# Reading the interface between a minibinder and a cAMP-binding domain

The surface this binder covers is mostly helical, with nonpolar side chains set among charged ones, and it extends onto neighboring strands and loops. It belongs to a Flavobacteriaceae cAMP-binding domain of the kind found in CRP and in the regulatory subunits of cAMP-dependent protein kinases. The binder has 63 residues and three helices.

Target sequence: MTDYLKKHLNQKLILSDEKLESILICFKEIQTKKNQILIHQNKVCKHLFFIKKGCLRVVCTRDDGQEWTRQIETENNFITIFPSFIEQTNTSSYLQAIEASEIFYISFSDFKKLNKMLPEWKKFYTDILEKAYINSVKRIEKLITMSGKHLYQDFKINHPELLIRLPNKVLASYLGMSQETLSRLKAKKIEAS

Starting binder: MTKEDLEEILRRMNPDDPEAFREALKDDLRTAIWLARHLIEKHGPEDAREIYEYFREMLRLLS

Structure prediction before any mutation:
Amino acid sequence: MTDYLKKHLNQKLILSDEKLESILICFKEIQTKKNQILIHQNKVCKHLFFIKKGCLRVVCTRDDGQEWTRQIETENNFITIFPSFIEQTNTSSYLQAIEASEIFYISFSDFKKLNKMLPEWKKFYTDILEKAYINSVKRIEKLITMSGKHLYQDFKINHPELLIRLPNKVLASYLGMSQETLSRLKAKKIEAS
Amino acid sequence: MTKEDLEEILRRMNPDDPEAFREALKDDLRTAIWLARHLIEKHGPEDAREIYEYFREMLRLLS
């Protein structure tokens, strides 16, 4: 049940078996349906997730129902709505499995316990936050400097497998364009080849 | 960066509905600012602080 997560953590952390098991017992494994909401809008985020298989996104919604995809993660990544999770405050965003997924999760209370008990876990979590920060900076810089065409091309170059895997609605909302615009950009590539 | 510069960026991102990106960009900025704040103490202030202040000013202008 936890063998997958154990293998992943062994690659990232140098821990005794006893310490590793103390981390693993805090995690639960679930399978999600496609489109299942894992963190609900206007609620406190109480869990940190790890993706064994599947794809999750963080979504911001507008009053008119339009959606903006802020973050997309796939296998072997942790994801949550960090401000809400760490501060235990309500979030205006939601976390969704955009395909049927196999995930592990840990509660905030167990997460806090591990941070206090295991300096190695606290360091590992800090590295996760650092990666999230760097990716957020890069994304914002791209959004403010690149055209929609260049954003699409950049995504295709850096994430070709996700381009095929993601529904157009999700990718368009991540790249800040309409689905119509995304479809036209995809069609041009087909015609050129 | 000026407020006019930001409005031009928003129109470029989605010419049909620039306001759609205003709130989305603000959300991305708030997340990045939060992350930067919680990491400044660990990695030293200079690099993270410059980006932090730049994003805070951008958020102010969009608000």

The structures and every effect on binding described here come from computation, not from experiment. Each variant is made from and compared with the current lead, the best design up to that point.

## Helices 1 and 3 of the binder

The binder's M13, in helix 1, rests against the target's L143. What does M13I, which puts a branched side chain in place of a flexible one, do to binding?

Prediction: The edit is predicted to be neutral, and the starting design remains the current lead. Isoleucine only grazes the target's L143, M146, G148, L151 and G176, which suggests that close contact with L143 from this position matters little.

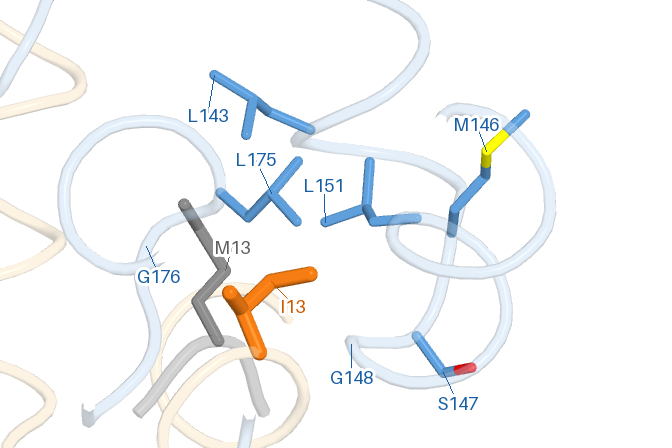
M13I is shown near target L143, M146, G148, L151 and G176, with the old side chain gray, the new one orange and the target's residues blue. Throughout, dashed lines are the polar contacts of just the one model drawn; the description keeps to bonds found in a majority of the models.

In helix 3, the binder's F55 lies against the target's V137 and I140. What follows when F55Y adds a hydroxyl to the ring?

Prediction: Predicted affinity is much higher, and this variant becomes the current lead. Y55 stays against I140, though no longer against V137. Elsewhere, the binder's loop residue D16 gains hydrogen bonds to the target's S178 and T181. The local contacts do not explain the gain, which may come from a shift in how the whole binder sits.

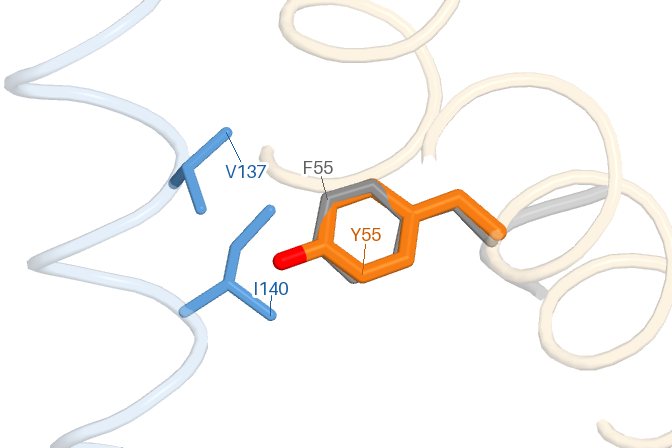
F55Y is shown with target V137 and I140.

One turn away, the binder's I51 touches the target's Y133 and V137. How does I51F, with its larger aromatic side chain, compare?

Prediction: This variant is predicted to bind far more weakly, so I51 stays. Phenylalanine keeps V137 but loses Y133, and the binder's D28 loses its hydrogen bond to the target's W68. New contacts from the binder's M13, H38 and H43 do not compensate. The ring probably fits poorly here and displaces the binder.

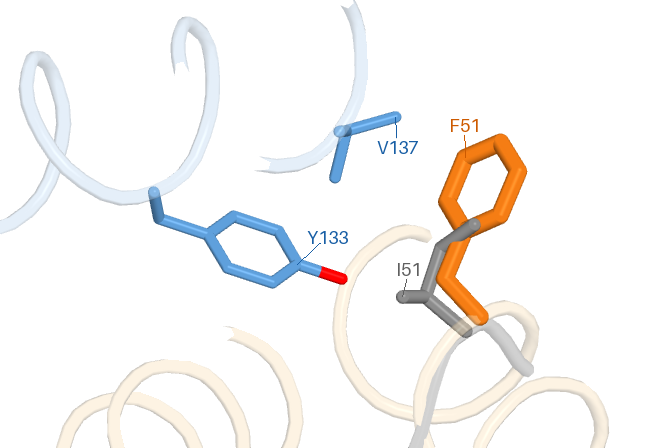
I51F is shown with target Y133 and V137.

## Along the binder's central helix

The binder's W34, in helix 2, covers the target's F82, P83, I86 and E87 and donates a hydrogen bond to E87. What is the effect of W34L?

Prediction: The edit is predicted to be strongly deleterious and is not kept. Leucine still reaches P83, I86 and E87, but the F82 contact and the hydrogen bond are gone, as is the bond from the binder's D28 to the target's W68. Tryptophan likely suits this patch because it combines a broad nonpolar face with an NH donor.

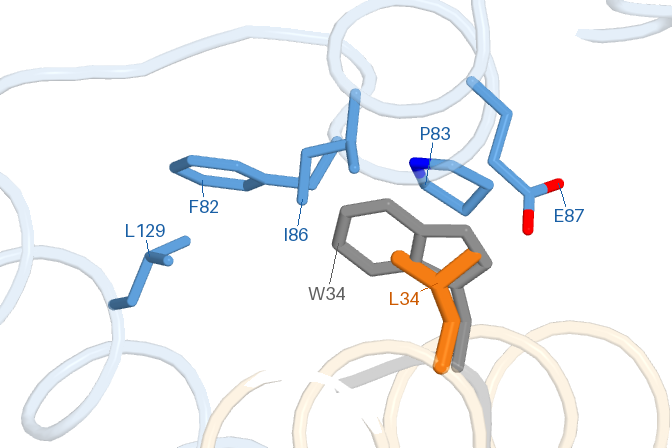
W34L is shown among target F82, P83, I86, E87 and L129.

The binder's L25 sits against the target's I144. Does L25V, which shortens the side chain by one carbon, change the picture?

Prediction: The variant is expected to be a much weaker binder, and L25 is retained. Valine only brushes the target's L143 and I144. Other contacts disappear too, including the hydrogen bond from the binder's R12 to the backbone of target I144. Leucine's reach seems to matter, and valine's lower preference for helices may add to the cost.

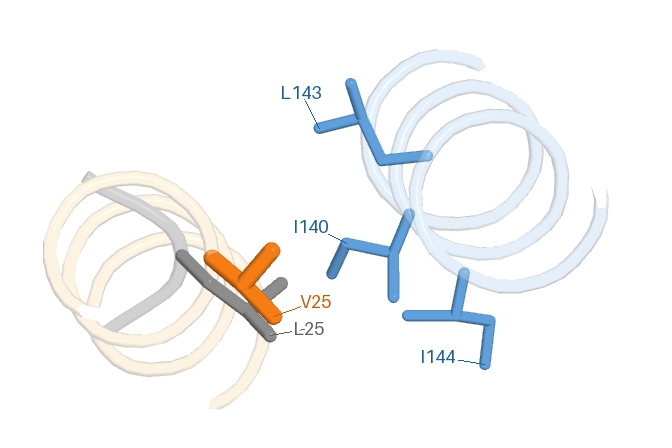
L25V is shown with target I140, L143 and I144.

The methyl group of the binder's A24 touches W68, on a strand of the target. What happens when A24G removes it?

Prediction: The variant is predicted to bind more tightly and becomes the current lead, carrying both F55Y and A24G. The backbone of G24 hydrogen-bonds to W68, and that of the binder's E19 to the target's R62, while the binder's E23 loses contact with R62. Glycine usually destabilizes a helix, but here it may let the main chain approach the target's strands more closely.

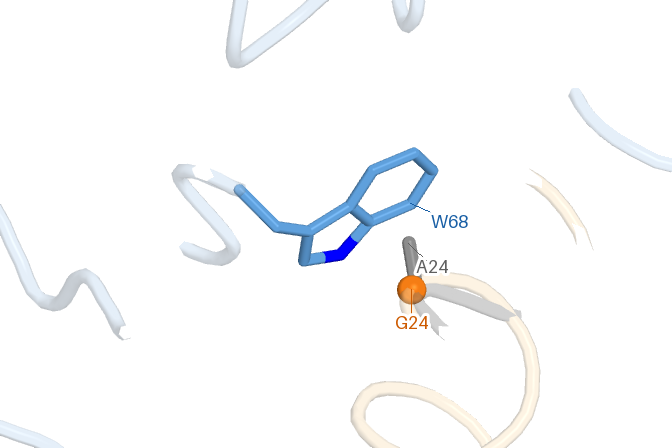
A24G is shown beside target W68.

## Around the target's I144, W68 and F82

In helix 1, the binder's I9 leans on the target's I144. How does the much bulkier side chain of I9W fare?

Prediction: Predicted affinity is far lower, and the current lead keeps I9. Tryptophan still touches I144 and even hydrogen-bonds to its backbone. However, the binder's R12 loses the target's T145, and the binder's M13 loses both its contact with target G176 and its backbone hydrogen bond to target G148. The large ring plausibly pries this end of helix 1 away from the target.

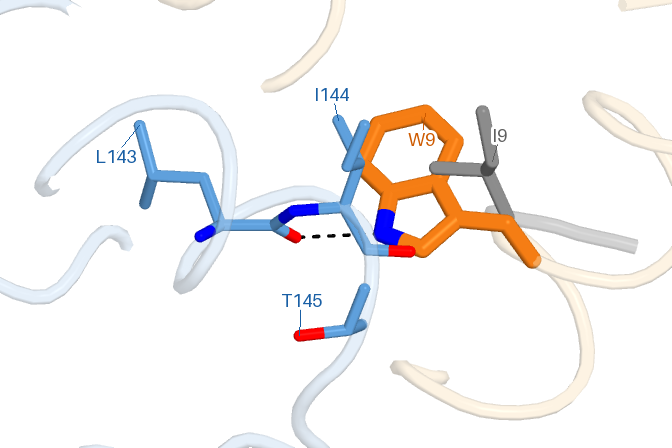
I9W is shown with target L143, I144 and T145.

The binder's F21, early in helix 2, contacts the target's W68 and L143. What comes of enlarging its ring with F21W?

Prediction: Predicted affinity is about the same, so F21 stays. Tryptophan spreads over the target's Q66, W68, S173, G176 and M177 and hydrogen-bonds to the G176 backbone. It gives up L143, and the binder's M13 loses its hold on the target's S147 and G148. The gains and losses appear to cancel.

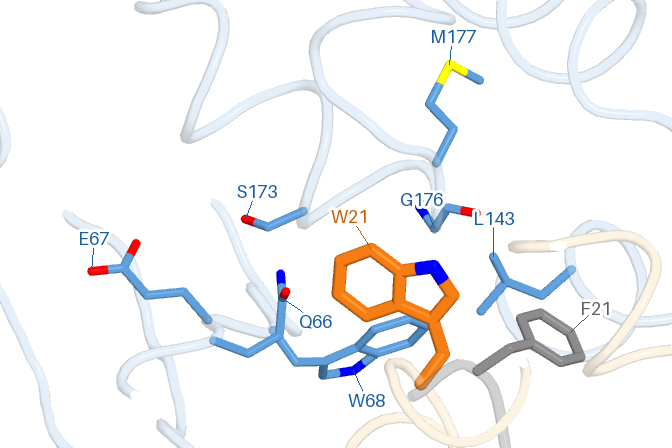
F21W is shown among target Q66, W68, L143, S173, G176 and M177.

The binder's W34 spans the target's F82, P83, I86 and E87, with its hydrogen bond to E87. What does the β-branched side chain of W34I do here?

Prediction: This variant is predicted to bind much more weakly and is set aside. Isoleucine touches only P83 and E87 and cannot supply the hydrogen bond. The binder's T31, L35 and H38 pick up the target's P83, F82 and I86, respectively, without making up the loss. As with leucine, an aliphatic side chain seems a poor substitute for the indole, though neither edit separates size from hydrogen bonding.

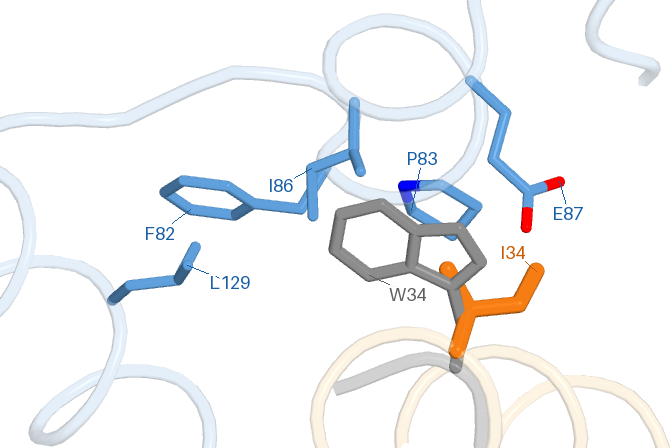
W34I is shown among target F82, P83, I86, E87 and L129.

## The target helix from E130 to I140

The binder's P45, in the loop between helices 2 and 3, lies against the target's E130 and Y133. What is the result of P45R?

Prediction: The edit is predicted to be beneficial and joins F55Y and A24G in the current lead. Arginine gives up Y133 and forms a salt bridge with E130. The binder's L35 also gains the target's F82, and its Y55 now touches target V137 and hydrogen-bonds to that residue's backbone. Charge pairing is a likely cause, perhaps helped by a more flexible loop.

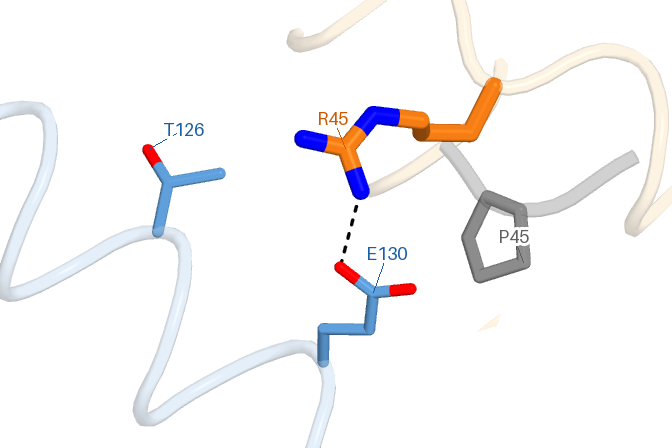
P45R is shown near target T126 and E130, with the old binder laid onto the new pose.

The binder's D28 nestles among the target's W68, R70, R139 and I140, with a hydrogen bond to W68 and a salt bridge to R139. What happens when D28N keeps the shape but removes the charge?

Prediction: Predicted affinity is lower, so D28 is kept. Asparagine hydrogen-bonds to R139 and touches I140, but the salt bridge and the contacts with W68 and R70 are lost. The binder's G24 also loses its bond to W68. Near two target arginines, a carboxylate probably anchors the helix better than a neutral amide.

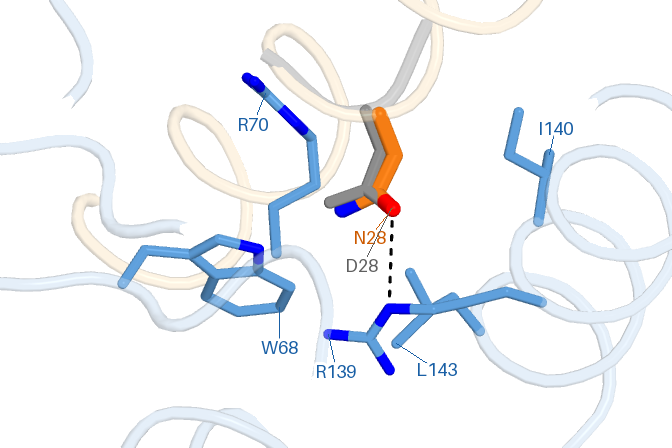
D28N is shown among target W68, R70, R139, I140 and L143.

Next door, the binder's L29 meets the target's I140. How does L29F affect binding?

Prediction: The variant is expected to be a weaker binder, and L29 remains. Phenylalanine touches I140 and nothing new, while the binder's R12 and M13 lose hydrogen bonds to the target backbone at I144 and G148. The extra bulk may disturb the placement of helix 1.

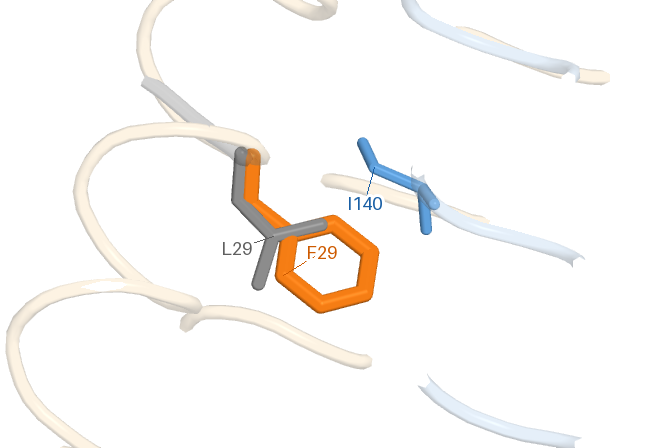
L29F is shown beside target I140.

## The target's strands and the binder's helix 1

The binder's T31 lies along the target's R70 and hydrogen-bonds to it. What does exchanging its hydroxyl for an amide, in T31N, bring?

Prediction: Predicted binding is essentially unchanged, and the current lead keeps T31. Asparagine makes the same kinds of contact with R70, so either small polar side chain appears able to do the job.

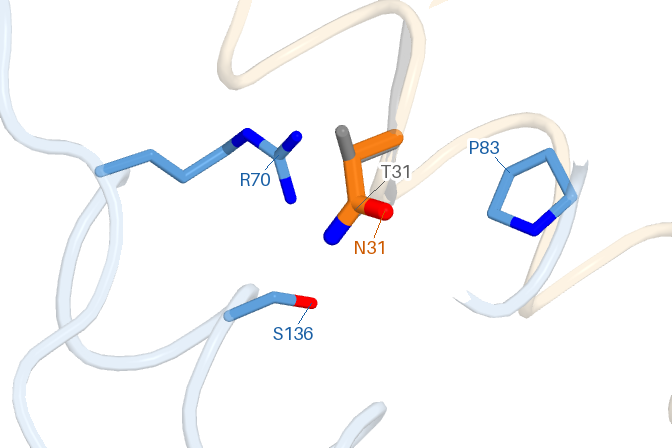
T31N is shown with target R70, P83 and S136.

The binder's R11, in helix 1, has no lasting contact with the target. Does R11H make a difference?

Prediction: The edit is predicted to be neutral and is not carried forward. Histidine likewise finds no regular partner on the target. Contacts elsewhere shift in both directions: the binder's D17 gains a salt bridge with target R62, for example, while its M13 loses target G148. Position 11 itself probably contributes little.

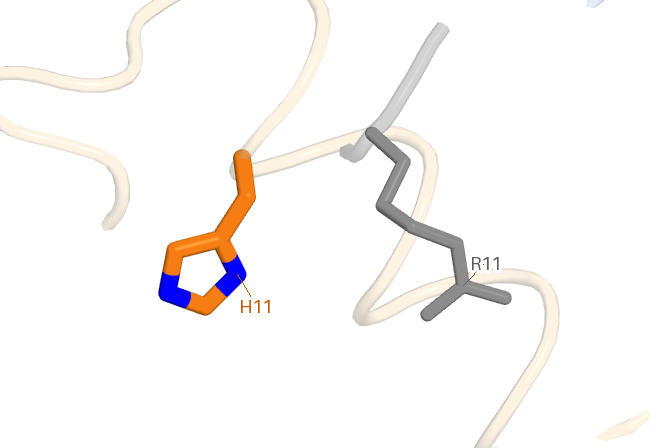
R11H is shown with the old binder laid onto the new pose and no target residue close enough to draw.

The binder's G24 hydrogen-bonds through its backbone to the target's W68. What happens when G24L places a nonpolar side chain beside that ring?

Prediction: The variant is predicted to bind more weakly, so G24 stays. Leucine rests against W68, but the backbone hydrogen bond is lost, along with those from the binder's M13 and D16 to the target backbone at G148 and S178. Both alanine and leucine rank below glycine, which suggests that a side chain here obstructs close approach.

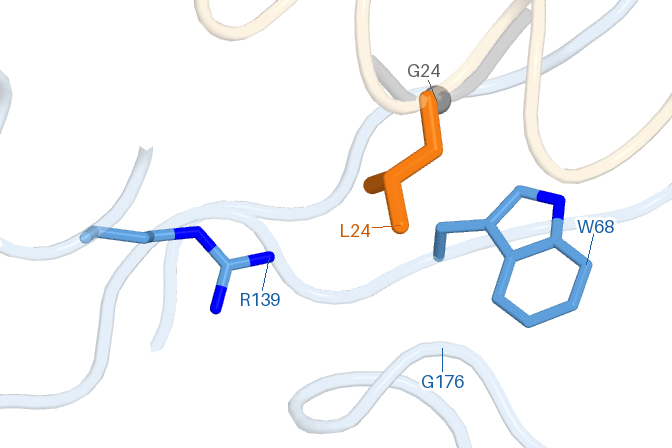
G24L is shown with target W68, R139 and G176.

The binder's D27 touches the target's C60 and R70 and forms a salt bridge with R70. How does the longer, uncharged side chain of D27Q compare?

Prediction: Predicted affinity is about level, and the current lead is unchanged. Glutamine keeps C60 but loses R70, and the binder's Y55 loses its bond to the backbone of target V137. This salt bridge seems dispensable, perhaps because its attraction only just repays the cost of removing water from the charges.

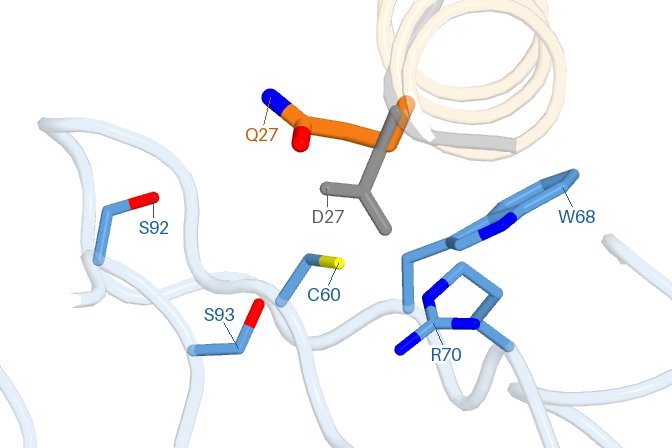
D27Q is shown among target C60, W68, R70, S92 and S93.

## The whole interface

The best design of the series carries F55Y, A24G and P45R, and it is predicted to bind far more tightly than the starting design, with a confidently modelled interface.

Final binder: MTKEDLEEILRRMNPDDPEAFREGLKDDLRTAIWLARHLIEKHGREDAREIYEYYREMLRLLS

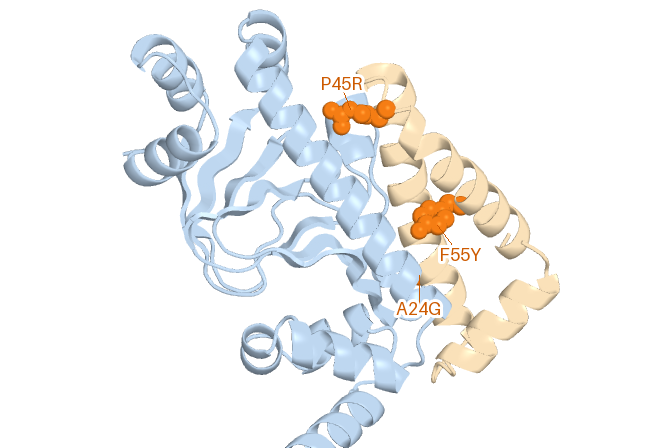
The final complex is shown with the target pale blue, the binder pale orange and the side chains that differ from the start as orange spheres.

On the target's helices, the predictions favor nonpolar side chains of well-matched size. The binder's I9, L25 and L29 cover the target's I140, L143 and I144, and its I51 meets target Y133 and V137. Tryptophan is favored at binder position 34, where it reaches target F82 and bonds to E87, and tyrosine is preferred over phenylalanine at 55.

Among polar interactions, the predictions favor aspartate at binder position 28 facing target R139, arginine at 45 facing target E130, and glycine at 24, where the backbone can bond to target W68. Binder positions 11, 13, 21, 27 and 31 each tolerate the one alternative tried.

The predictions argue against large aromatic rings at binder positions 9, 29 and 51, smaller aliphatic side chains at 25 and 34, a side chain at 24, and loss of the charge at 28.